# Side-chain swaps in a minibinder against PemK

The target was the bacterial growth inhibitor PemK.

Target sequence: MGLSQYDVCLVQLDPTVGKEIKKTRPCLILSPDEMNEFSHTIIIAPMTTKDHLEIPTRIRTKFQKKIGWIALDQLGSIDKRRITKTLGAINRTCISKIKAVLKEMLID

Starting minibinder: MKSRKEFRKEYKEYFKDPFSFLVARRFFEKGRGEELVRLLLSLGLIEPEEFEKILERLKRRMFDFLEKYR

Co-folded model of the target and the binder:
């Protein structure tokens, strides 16, 4: 499975053994292609459809004609085996805002 | 007695907000703090010579926050 930086993927967050229905969420891949290729884990931020205007670390974006929010406050590392499907790249117009939020949150 | 507003202001003094603390904690508790800083490097948000400085600063912010609220 090809995993590229800024692709949206479906991630299984609750690996319940024996159940037919598994809960999955869309997540934005933020780790660079080298990490995605060579590491067992990648870094992602979950996406949600709930309006989060009051949470400054969540970025509004449009993906596949639907409005969603990238939850950078929920940035995390996951095992690549939890990825069930890739859905294509995020709109490139939000990349600079993603970087600005991460810089403010983690560096400034 | 501290109000919720005053508590939130002091919290931001150590971190920008509780979200930055929770993100740092999530990575460092699992021994993945270097992975987080490597992400920042790959995004062009830090220079290679800053790697160890930023790693140590995030560790310090997290531990200082935890000690303040023990």

All structures and outcomes here were computed, not measured.

## Round 1

The swaps F19N, E35T and L40W sharply decreased predicted affinity relative to the starting binder. Its Phe19, in the first helix, had rested on target Ile55, Thr57 and Asp73. In its second helix, Glu35 had hydrogen-bonded to target Thr41 and Ser77, and Leu40 had met target Leu106 and Ile107. No reliable complex emerged, so lost aromatic packing, lost hydrogen bonds and crowding by tryptophan were only possible explanations.

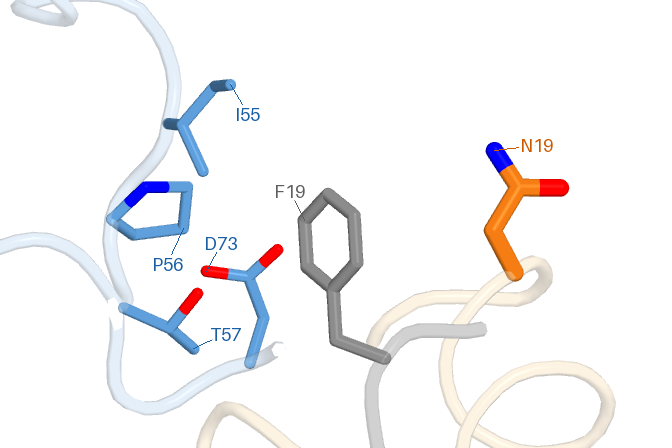
F19N overlaid on the earlier pose near target Ile55, Pro56, Thr57 and Asp73, with the old side chain gray, the new one orange and the target's residues blue. These views use one predicted model apiece and draw its polar contacts as dashes; the discussion ignores those that don't recur across predictions.

## Round 2

With E35K, R38M and L40F, predicted binding was much weaker. Binder Lys35 reversed a charge, keeping the hydrogen bond to target Thr41 but trading Ser77 for Ser39. Binder Met38 only grazed target Met35, where arginine had packed, while binder Phe40 still met target Leu106 and Ile107. Elsewhere, binder Arg26 lost its bond to the backbone of target Asp73. Since many contacts survived, these changes only partly explained the drop.

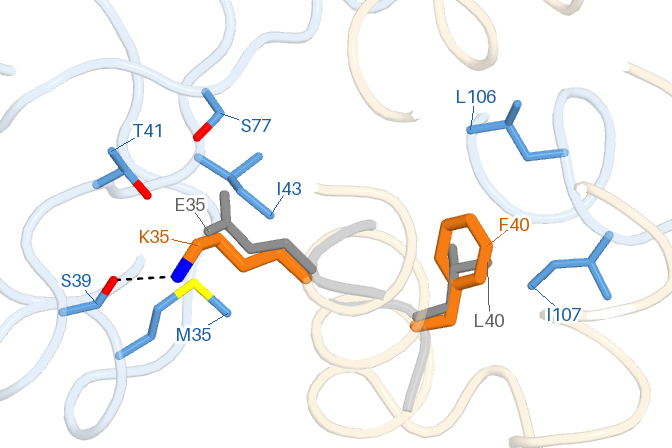
E35K and L40F with target Met35, Ser39, Thr41, Ser77, Leu106 and Ile107.

## Round 3

Together, F19K, V23F and L40H were predicted to be very harmful. Binder Val23 had nestled against target Asp73, Leu75 and Met105, where a phenyl ring may not have fitted. The other swaps put charged or polar groups at two of the binder's hydrophobic contacts. The variant could not be placed with confidence.

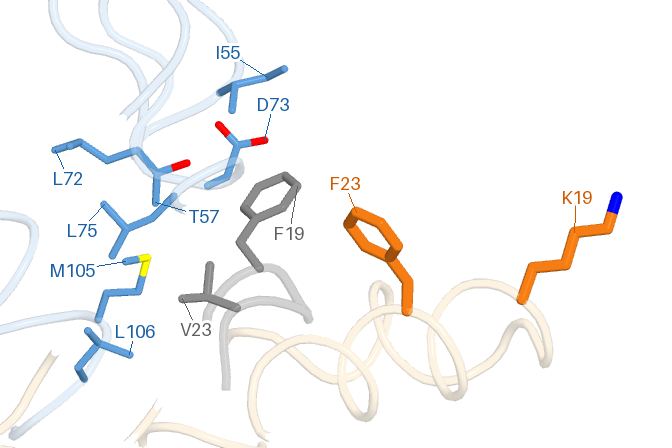
V23F and F19K overlaid on the earlier pose, near target Ile55, Thr57, Asp73, Leu75 and Met105.

## Round 4

The combination of F7N, R8Y and E35D was predicted to boost binding, and this variant became the working design. Binder positions 7 and 8 had no steady contact with PemK before or after. The binder's shorter Asp35 stayed against target Met35 but gave up the hydrogen bonds to target Thr41 and Ser77, suggesting that those were dispensable.

New contacts appeared near PemK's C-terminus. Binder Ser20 and Arg61 bonded to the backbones of target Met105 and Ile107, respectively, and binder Leu58 reached target Leu106. A small shift in seating may have helped, though no single swap could be credited.

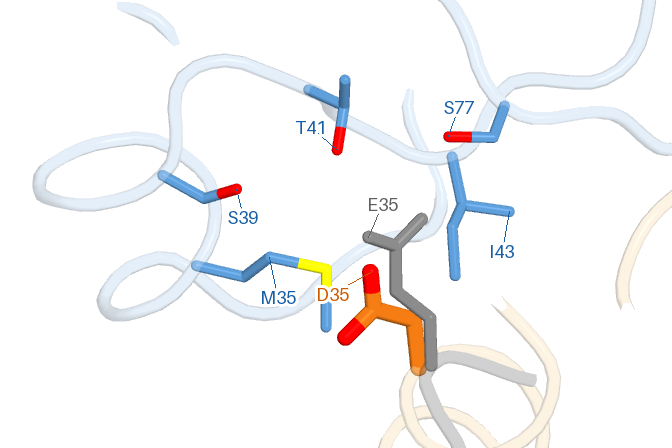
E35D with target Met35, Ser39, Thr41, Ile43 and Ser77.

## Round 5

Adding F15S, R38K and S42V to the working design decreased predicted affinity. Binder Lys38 and Val42 kept the contacts with target Met35 and Pro32, and binder position 15 remained at the fringe of the interface. Packing shifted elsewhere: target Leu106, for example, gained binder Val23 but lost binder Leu36. These mixed changes offered no clear cause.

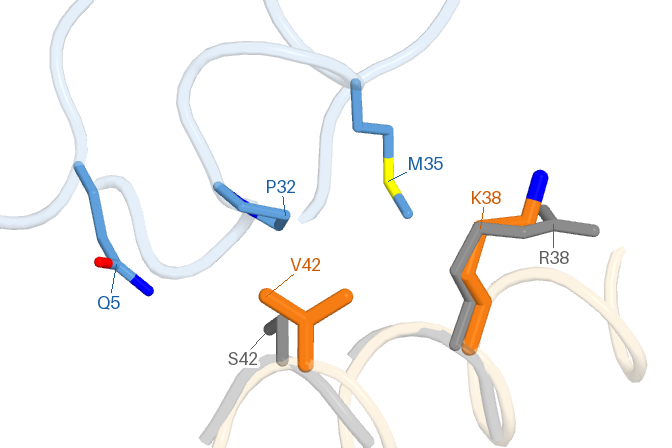
S42V and R38K beside target Gln5, Pro32 and Met35.

## Round 6

The variant carrying F27M, L45I and L58M was expected to be a far weaker binder. Its Met27 touched target Ile43, Leu75 and Gly76 as phenylalanine had, and its Met58 stayed on target Leu106. In the binder's loop, Ile45 no longer reached target Ile107, whose backbone also lost its bond to binder Arg61. All three swaps preserved hydrophobicity, so shape may have mattered: flexible methionine covers a surface differently from a flat ring, and isoleucine branches earlier than leucine.

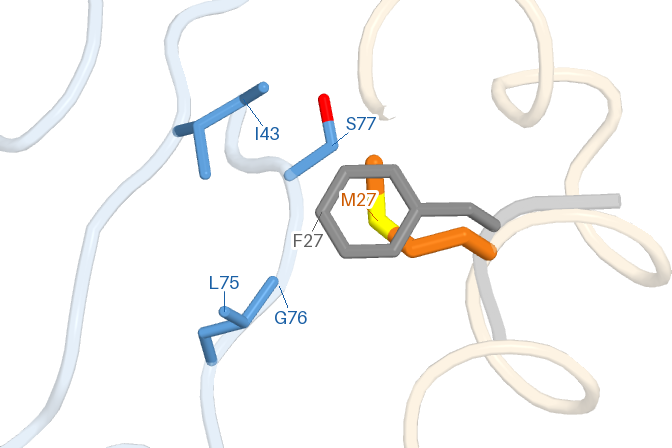
F27M against target Ile43, Leu75, Gly76 and Ser77.

## Round 7

F15Y, L39W and L45H were predicted to diminish binding greatly. Binder Leu39 had fitted against target Leu30 and Ile43, while binder Leu45 had lain along target Lys99, Leu102, Lys103 and Ile107. Tryptophan may have been too large for the first site and histidine too polar for the second, but there was no dependable structure to check. Binder Phe15 had only brushed target Met105.

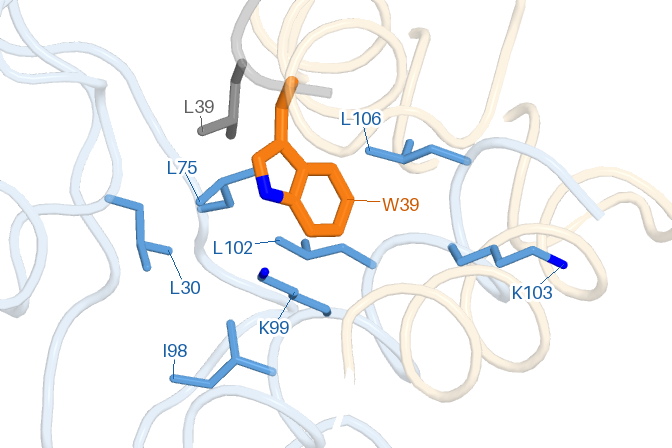
L39W overlaid on the earlier pose, near target Leu30, Leu75, Leu102 and Leu106.

## Round 8

After K16I, S20K and R38G, predicted binding was weaker. Binder position 16 lost its positive charge near PemK's acidic end and shifted from target Asp108 to Glu104. Binder Lys20 touched target Met105 without serine's hydrogen bond. Binder Gly38 had no side chain to offer target Met35, and glycine may also have loosened the second helix.

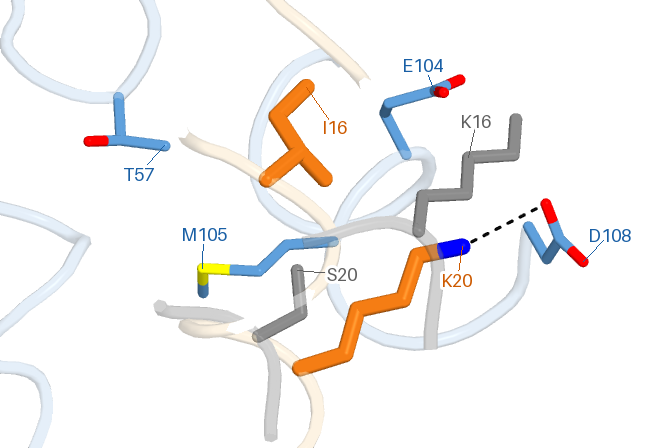
S20K and K16I with target Thr57, Glu104, Met105 and Asp108.

## Round 9

Introducing S20Q, R26H and L43F caused a large decrease in predicted affinity. Binder Phe43 spread over target Tyr6, Leu30, Lys99 and Leu102, whereas leucine had met only Lys99. However, binder His26 bonded to the backbone of target Ser77 in place of Leu75, and binder Leu45 and Leu58 let go of target Ile107 and Leu106. Binder Gln20 kept the backbone bond to target Met105. Broader packing in one place apparently did not offset the disturbance elsewhere.

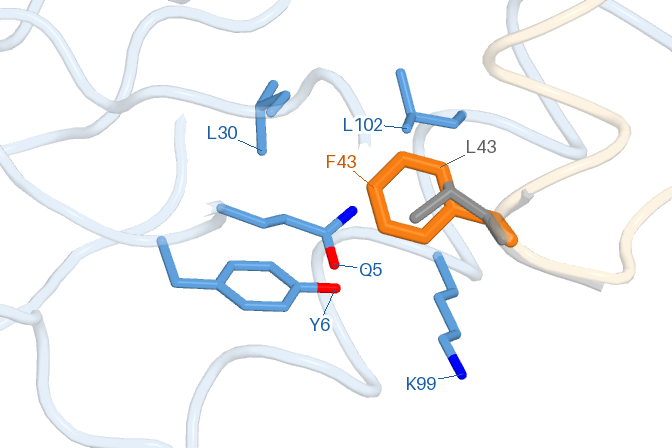
L43F among target Gln5, Tyr6, Leu30, Lys99 and Leu102.

## Round 10

The set R32K, D35E and S42D was predicted to be harmful. Binder Lys32 only skimmed target Thr41, against which arginine's broad tip had rested. The binder's restored Glu35 hydrogen-bonded to that threonine, and its Asp42 to target Gln5, while its Arg38 and Leu45 slipped off target Met35 and Ile107. Polar groups must shed water to pair, so the new bonds may have repaid little of the lost packing.

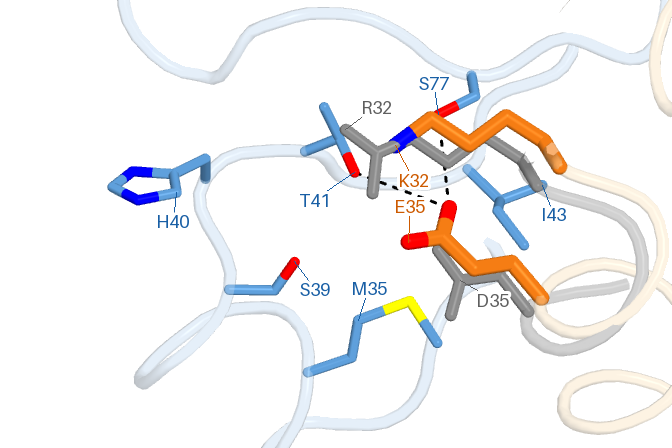
D35E and R32K near target Met35, Thr41 and Ser77.

## Round 11

F27Q, R38W and I46A made predicted binding much weaker. Glutamine put a polar amide where binder Phe27 had covered target Ile43, Leu75 and Gly76. Alanine shortened the binder loop residue that had touched target Ile107, and tryptophan added bulk where binder Arg38 had met target Met35. Lost hydrophobic cover was a plausible cause, although the variant's placement was uncertain.

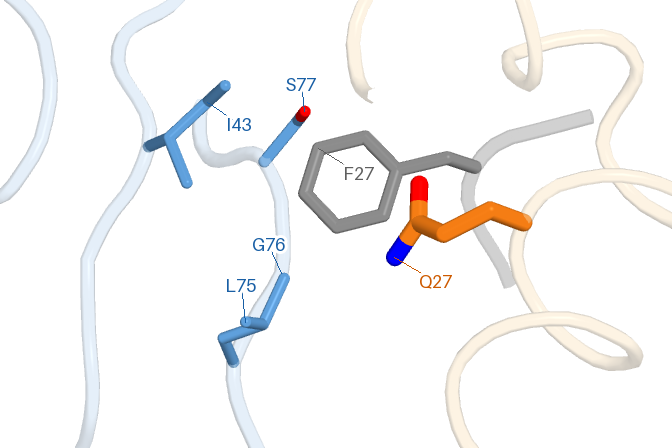
F27Q with target Ile43, Leu75, Gly76 and Ser77.

## Round 12

With F27N, R38L and R61L, predicted affinity decreased steeply. Binder position 27 again lost its ring, and leucine replaced the arginine beside target Met35. In the binder's third helix, a leucine side chain could not reproduce Arg61's hydrogen bonds to the backbone of target Ile107 and Asp108. No trustworthy arrangement was found, leaving each swap's share unknown.

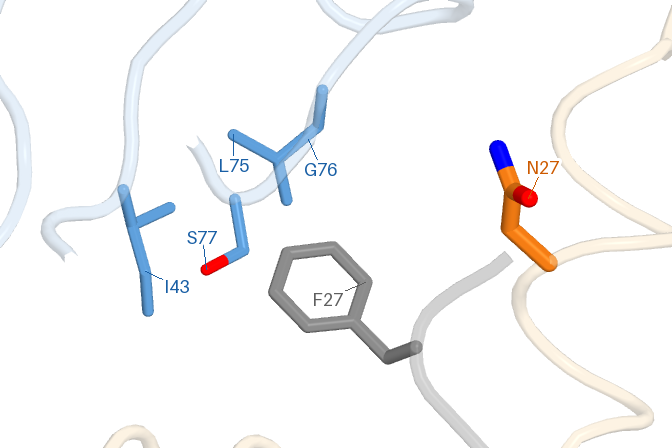
F27N overlaid on the earlier pose, near target Ile43, Leu75, Gly76 and Ser77.

## Round 13

Combining F15M, V23A and L39Y was expected to give a much weaker binder. Binder position 15 had been peripheral, but Ala23 offered less surface to target Asp73, Leu75 and Met105, and binder Tyr39 brought a bulky ring and a hydroxyl to the site facing target Leu30 and Ile43. The binding geometry was unresolved. Alongside rounds 3 and 7, this suggested that size mattered at binder positions 23 and 39.

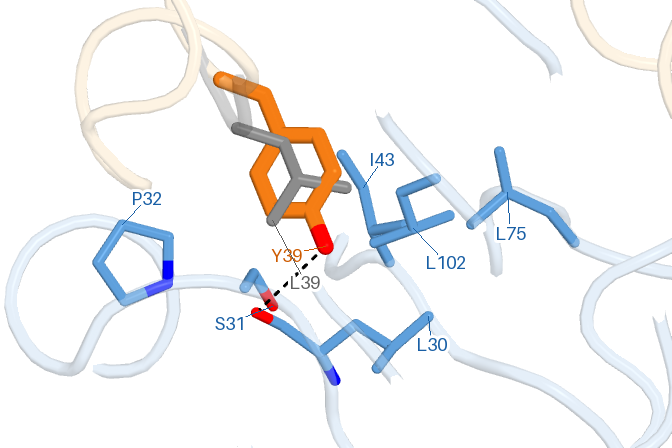
L39Y among target Leu30, Pro32, Ile43, Leu75 and Leu102.

## Round 14

The swaps F19Y, L40R and L58F were predicted to diminish binding severely. Binder Leu40 and Leu58 had both leaned on target Leu106, with Leu40 also touching target Ile107. A charge would probably be costly to bury there, and a rigid ring might crowd the site. Binder Tyr19 added a hydroxyl to the ring that had touched target Asp73. No convincing complex was available to separate these effects.

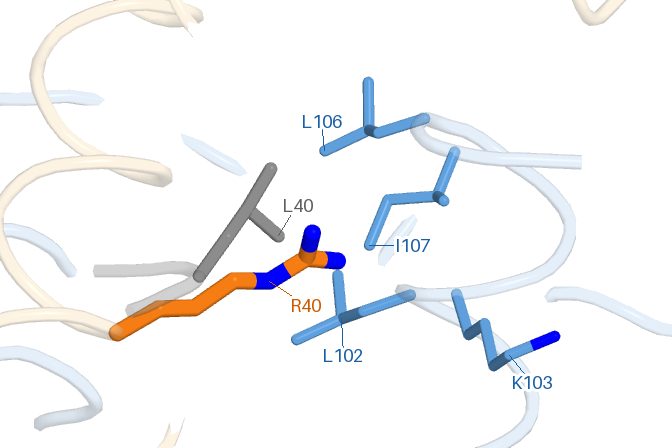
L40R overlaid on the earlier pose, near target Leu102, Lys103, Leu106 and Ile107.

## Round 15

When F19Y was paired with L58W and R61K, predicted affinity decreased. Binder Tyr19 reached beyond target Asp73 to Ile55, Pro56, Thr57 and Met105, and binder Trp58 remained on target Leu106. Binder Lys61, however, made no steady contact, and binder Ser20 lost its backbone bond to target Met105. Lysine kept the charge but lacked arginine's forked hydrogen-bond donors, which may have been what held the backbone of target Ile107 and Asp108.

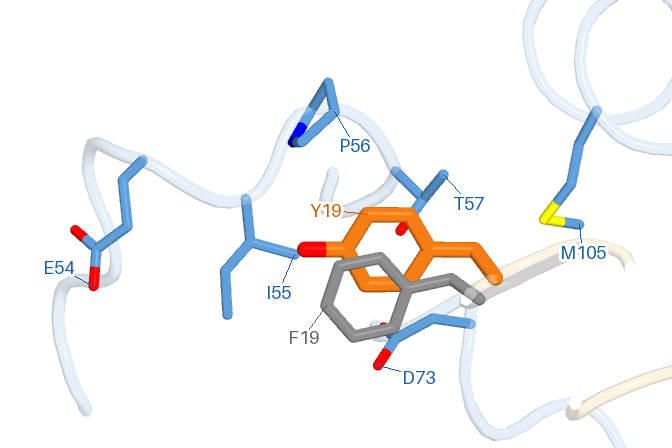
F19Y with target Ile55, Pro56, Thr57, Asp73 and Met105.

## Round 16

D35I, L43Q and L45Q were together predicted to be very harmful. Binder Leu43 and Leu45 had both rested on target Lys99, with Leu45 extending to target Leu102, Lys103 and Ile107. Lysine's long hydrocarbon stem makes such a surface greasier than its charge suggests, so glutamines may have suited it poorly. Binder Ile35 also removed an acid beside target Met35. The variant had no well-defined position on PemK.

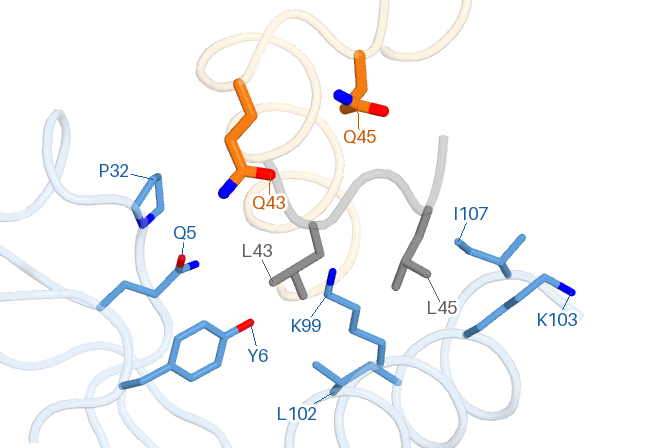
L45Q and L43Q overlaid on the earlier pose, near target Lys99, Leu102, Lys103 and Ile107.

## Round 17

Following K9E, L22M and R57N, predicted binding was weaker. Binder positions 9 and 22 had no lasting contact in either version. Binder Arg57 had bonded to the backbone of target Ile107, which the short asparagine did not reach, and binder Arg61 lost its backbone bonds too. A looser hold on PemK's C-terminus was a likely explanation, though R57N was not tested alone.

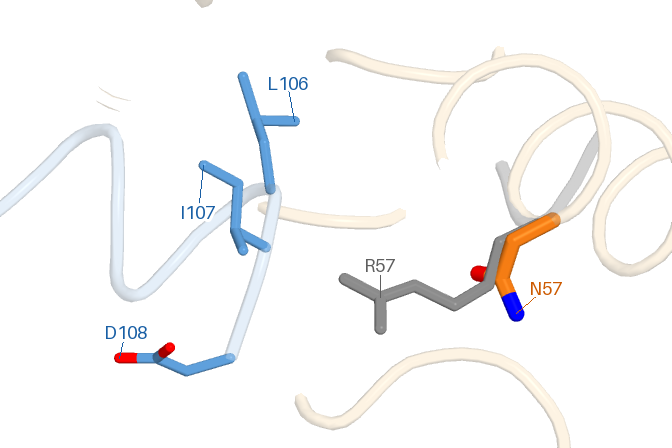
R57N beside target Leu106, Ile107 and Asp108.

## Round 18

A variant with R26K, S42L and I46Y was expected to be a far weaker binder. Binder Arg26 had hydrogen-bonded to the backbone of target Leu75, a geometry that lysine might not match. The other swaps enlarged binder residues lying against target Pro32 and Ile107, possibly crowding them. Without a credible complex, both ideas remained conjecture.

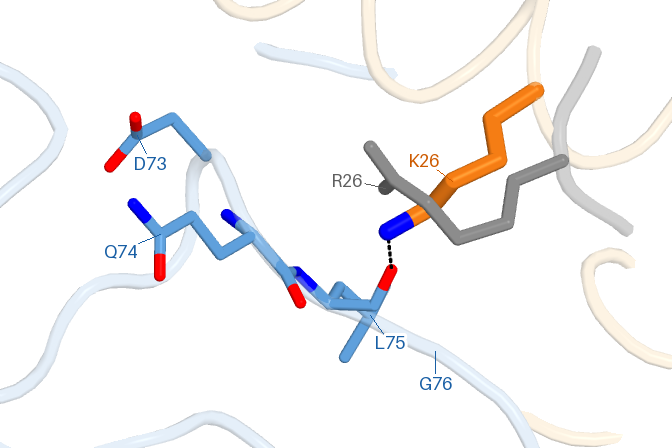
R26K with target Asp73, Gln74, Leu75 and Gly76.

## Round 19

With P18Y, F19A and S20M, predicted affinity increased, and all three swaps entered the working design. Binder Ala19 touched target Thr57, Asp73 and Met105, where phenylalanine had met only Asp73. Binder Phe15 now settled on target Ile55, Pro56 and Thr57, perhaps using space that the ring had vacated.

Binder Met20 lay against target Met105 without serine's hydrogen bond. Binder Tyr18 made no steady contact, but replacing proline may have relaxed the first helix. Some packing was lost, including binder Leu36 on target Leu106, and the gain could be assigned only to the swaps as a group.

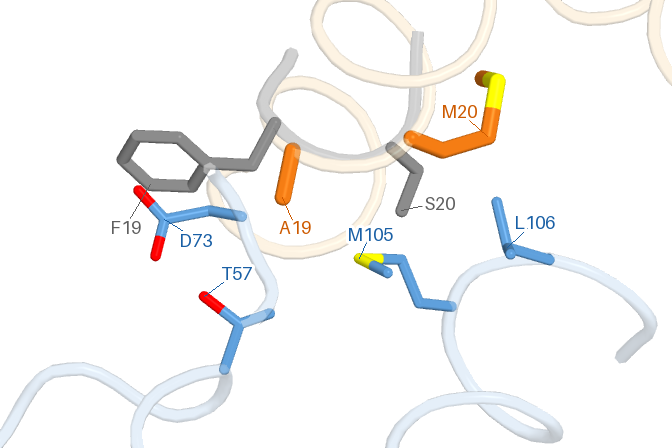
F19A and S20M with target Thr57, Asp73, Met105 and Leu106.

## The resulting design

The best design carried F7N, R8Y and E35D from round 4 and P18Y, F19A and S20M from round 19. Its predicted binding was much stronger than the starting binder's, and its interface was modelled with confidence.

Final sequence: MKSRKENYKEYKEYFKDYAMFLVARRFFEKGRGEDLVRLLLSLGLIEPEEFEKILERLKRRMFDFLEKYR

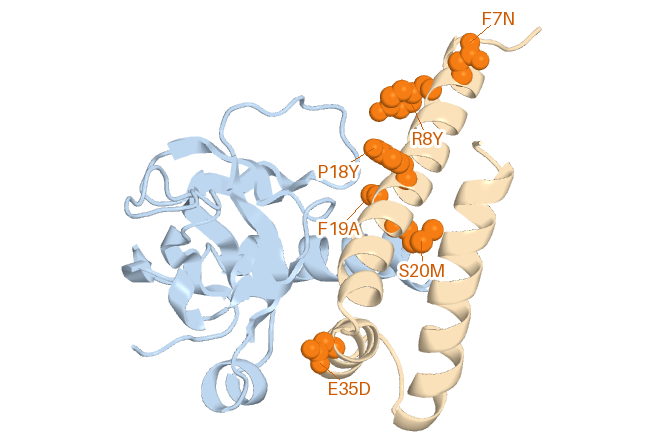
The whole final complex, with PemK pale blue, the binder pale orange and the side chains that differ from the start as orange spheres.

## What PemK wants from a binder

The predictions favored a closely fitted hydrophobic center: binder Val23, an aromatic Phe27 and Leu39 around target Leu75, with aliphatic binder Leu40, Ile46 and Leu58 around target Leu106 and Ile107. Binder Leu43 and Leu45 extended this surface to target Lys99 and Lys103.

Around that center they favored arginines, with binder Arg26 bonding to the backbone of target Leu75, binder Arg32 to target Thr41, and binder Arg57 and Arg61 to PemK's C-terminal backbone. The preferred first helix combined a small Ala19 with hydrophobic Phe15 and Met20. In the final model, its Tyr8 also hydrogen-bonded to target Glu54, and its Lys16 formed a salt bridge with target Glu104.

Because swaps came in groups, each preference remained an inference. Overall, the predictions argued against polar or oversized residues in the hydrophobic center, against shortening the hydrogen-bonding arginines, and against judging a swap by its new contacts alone.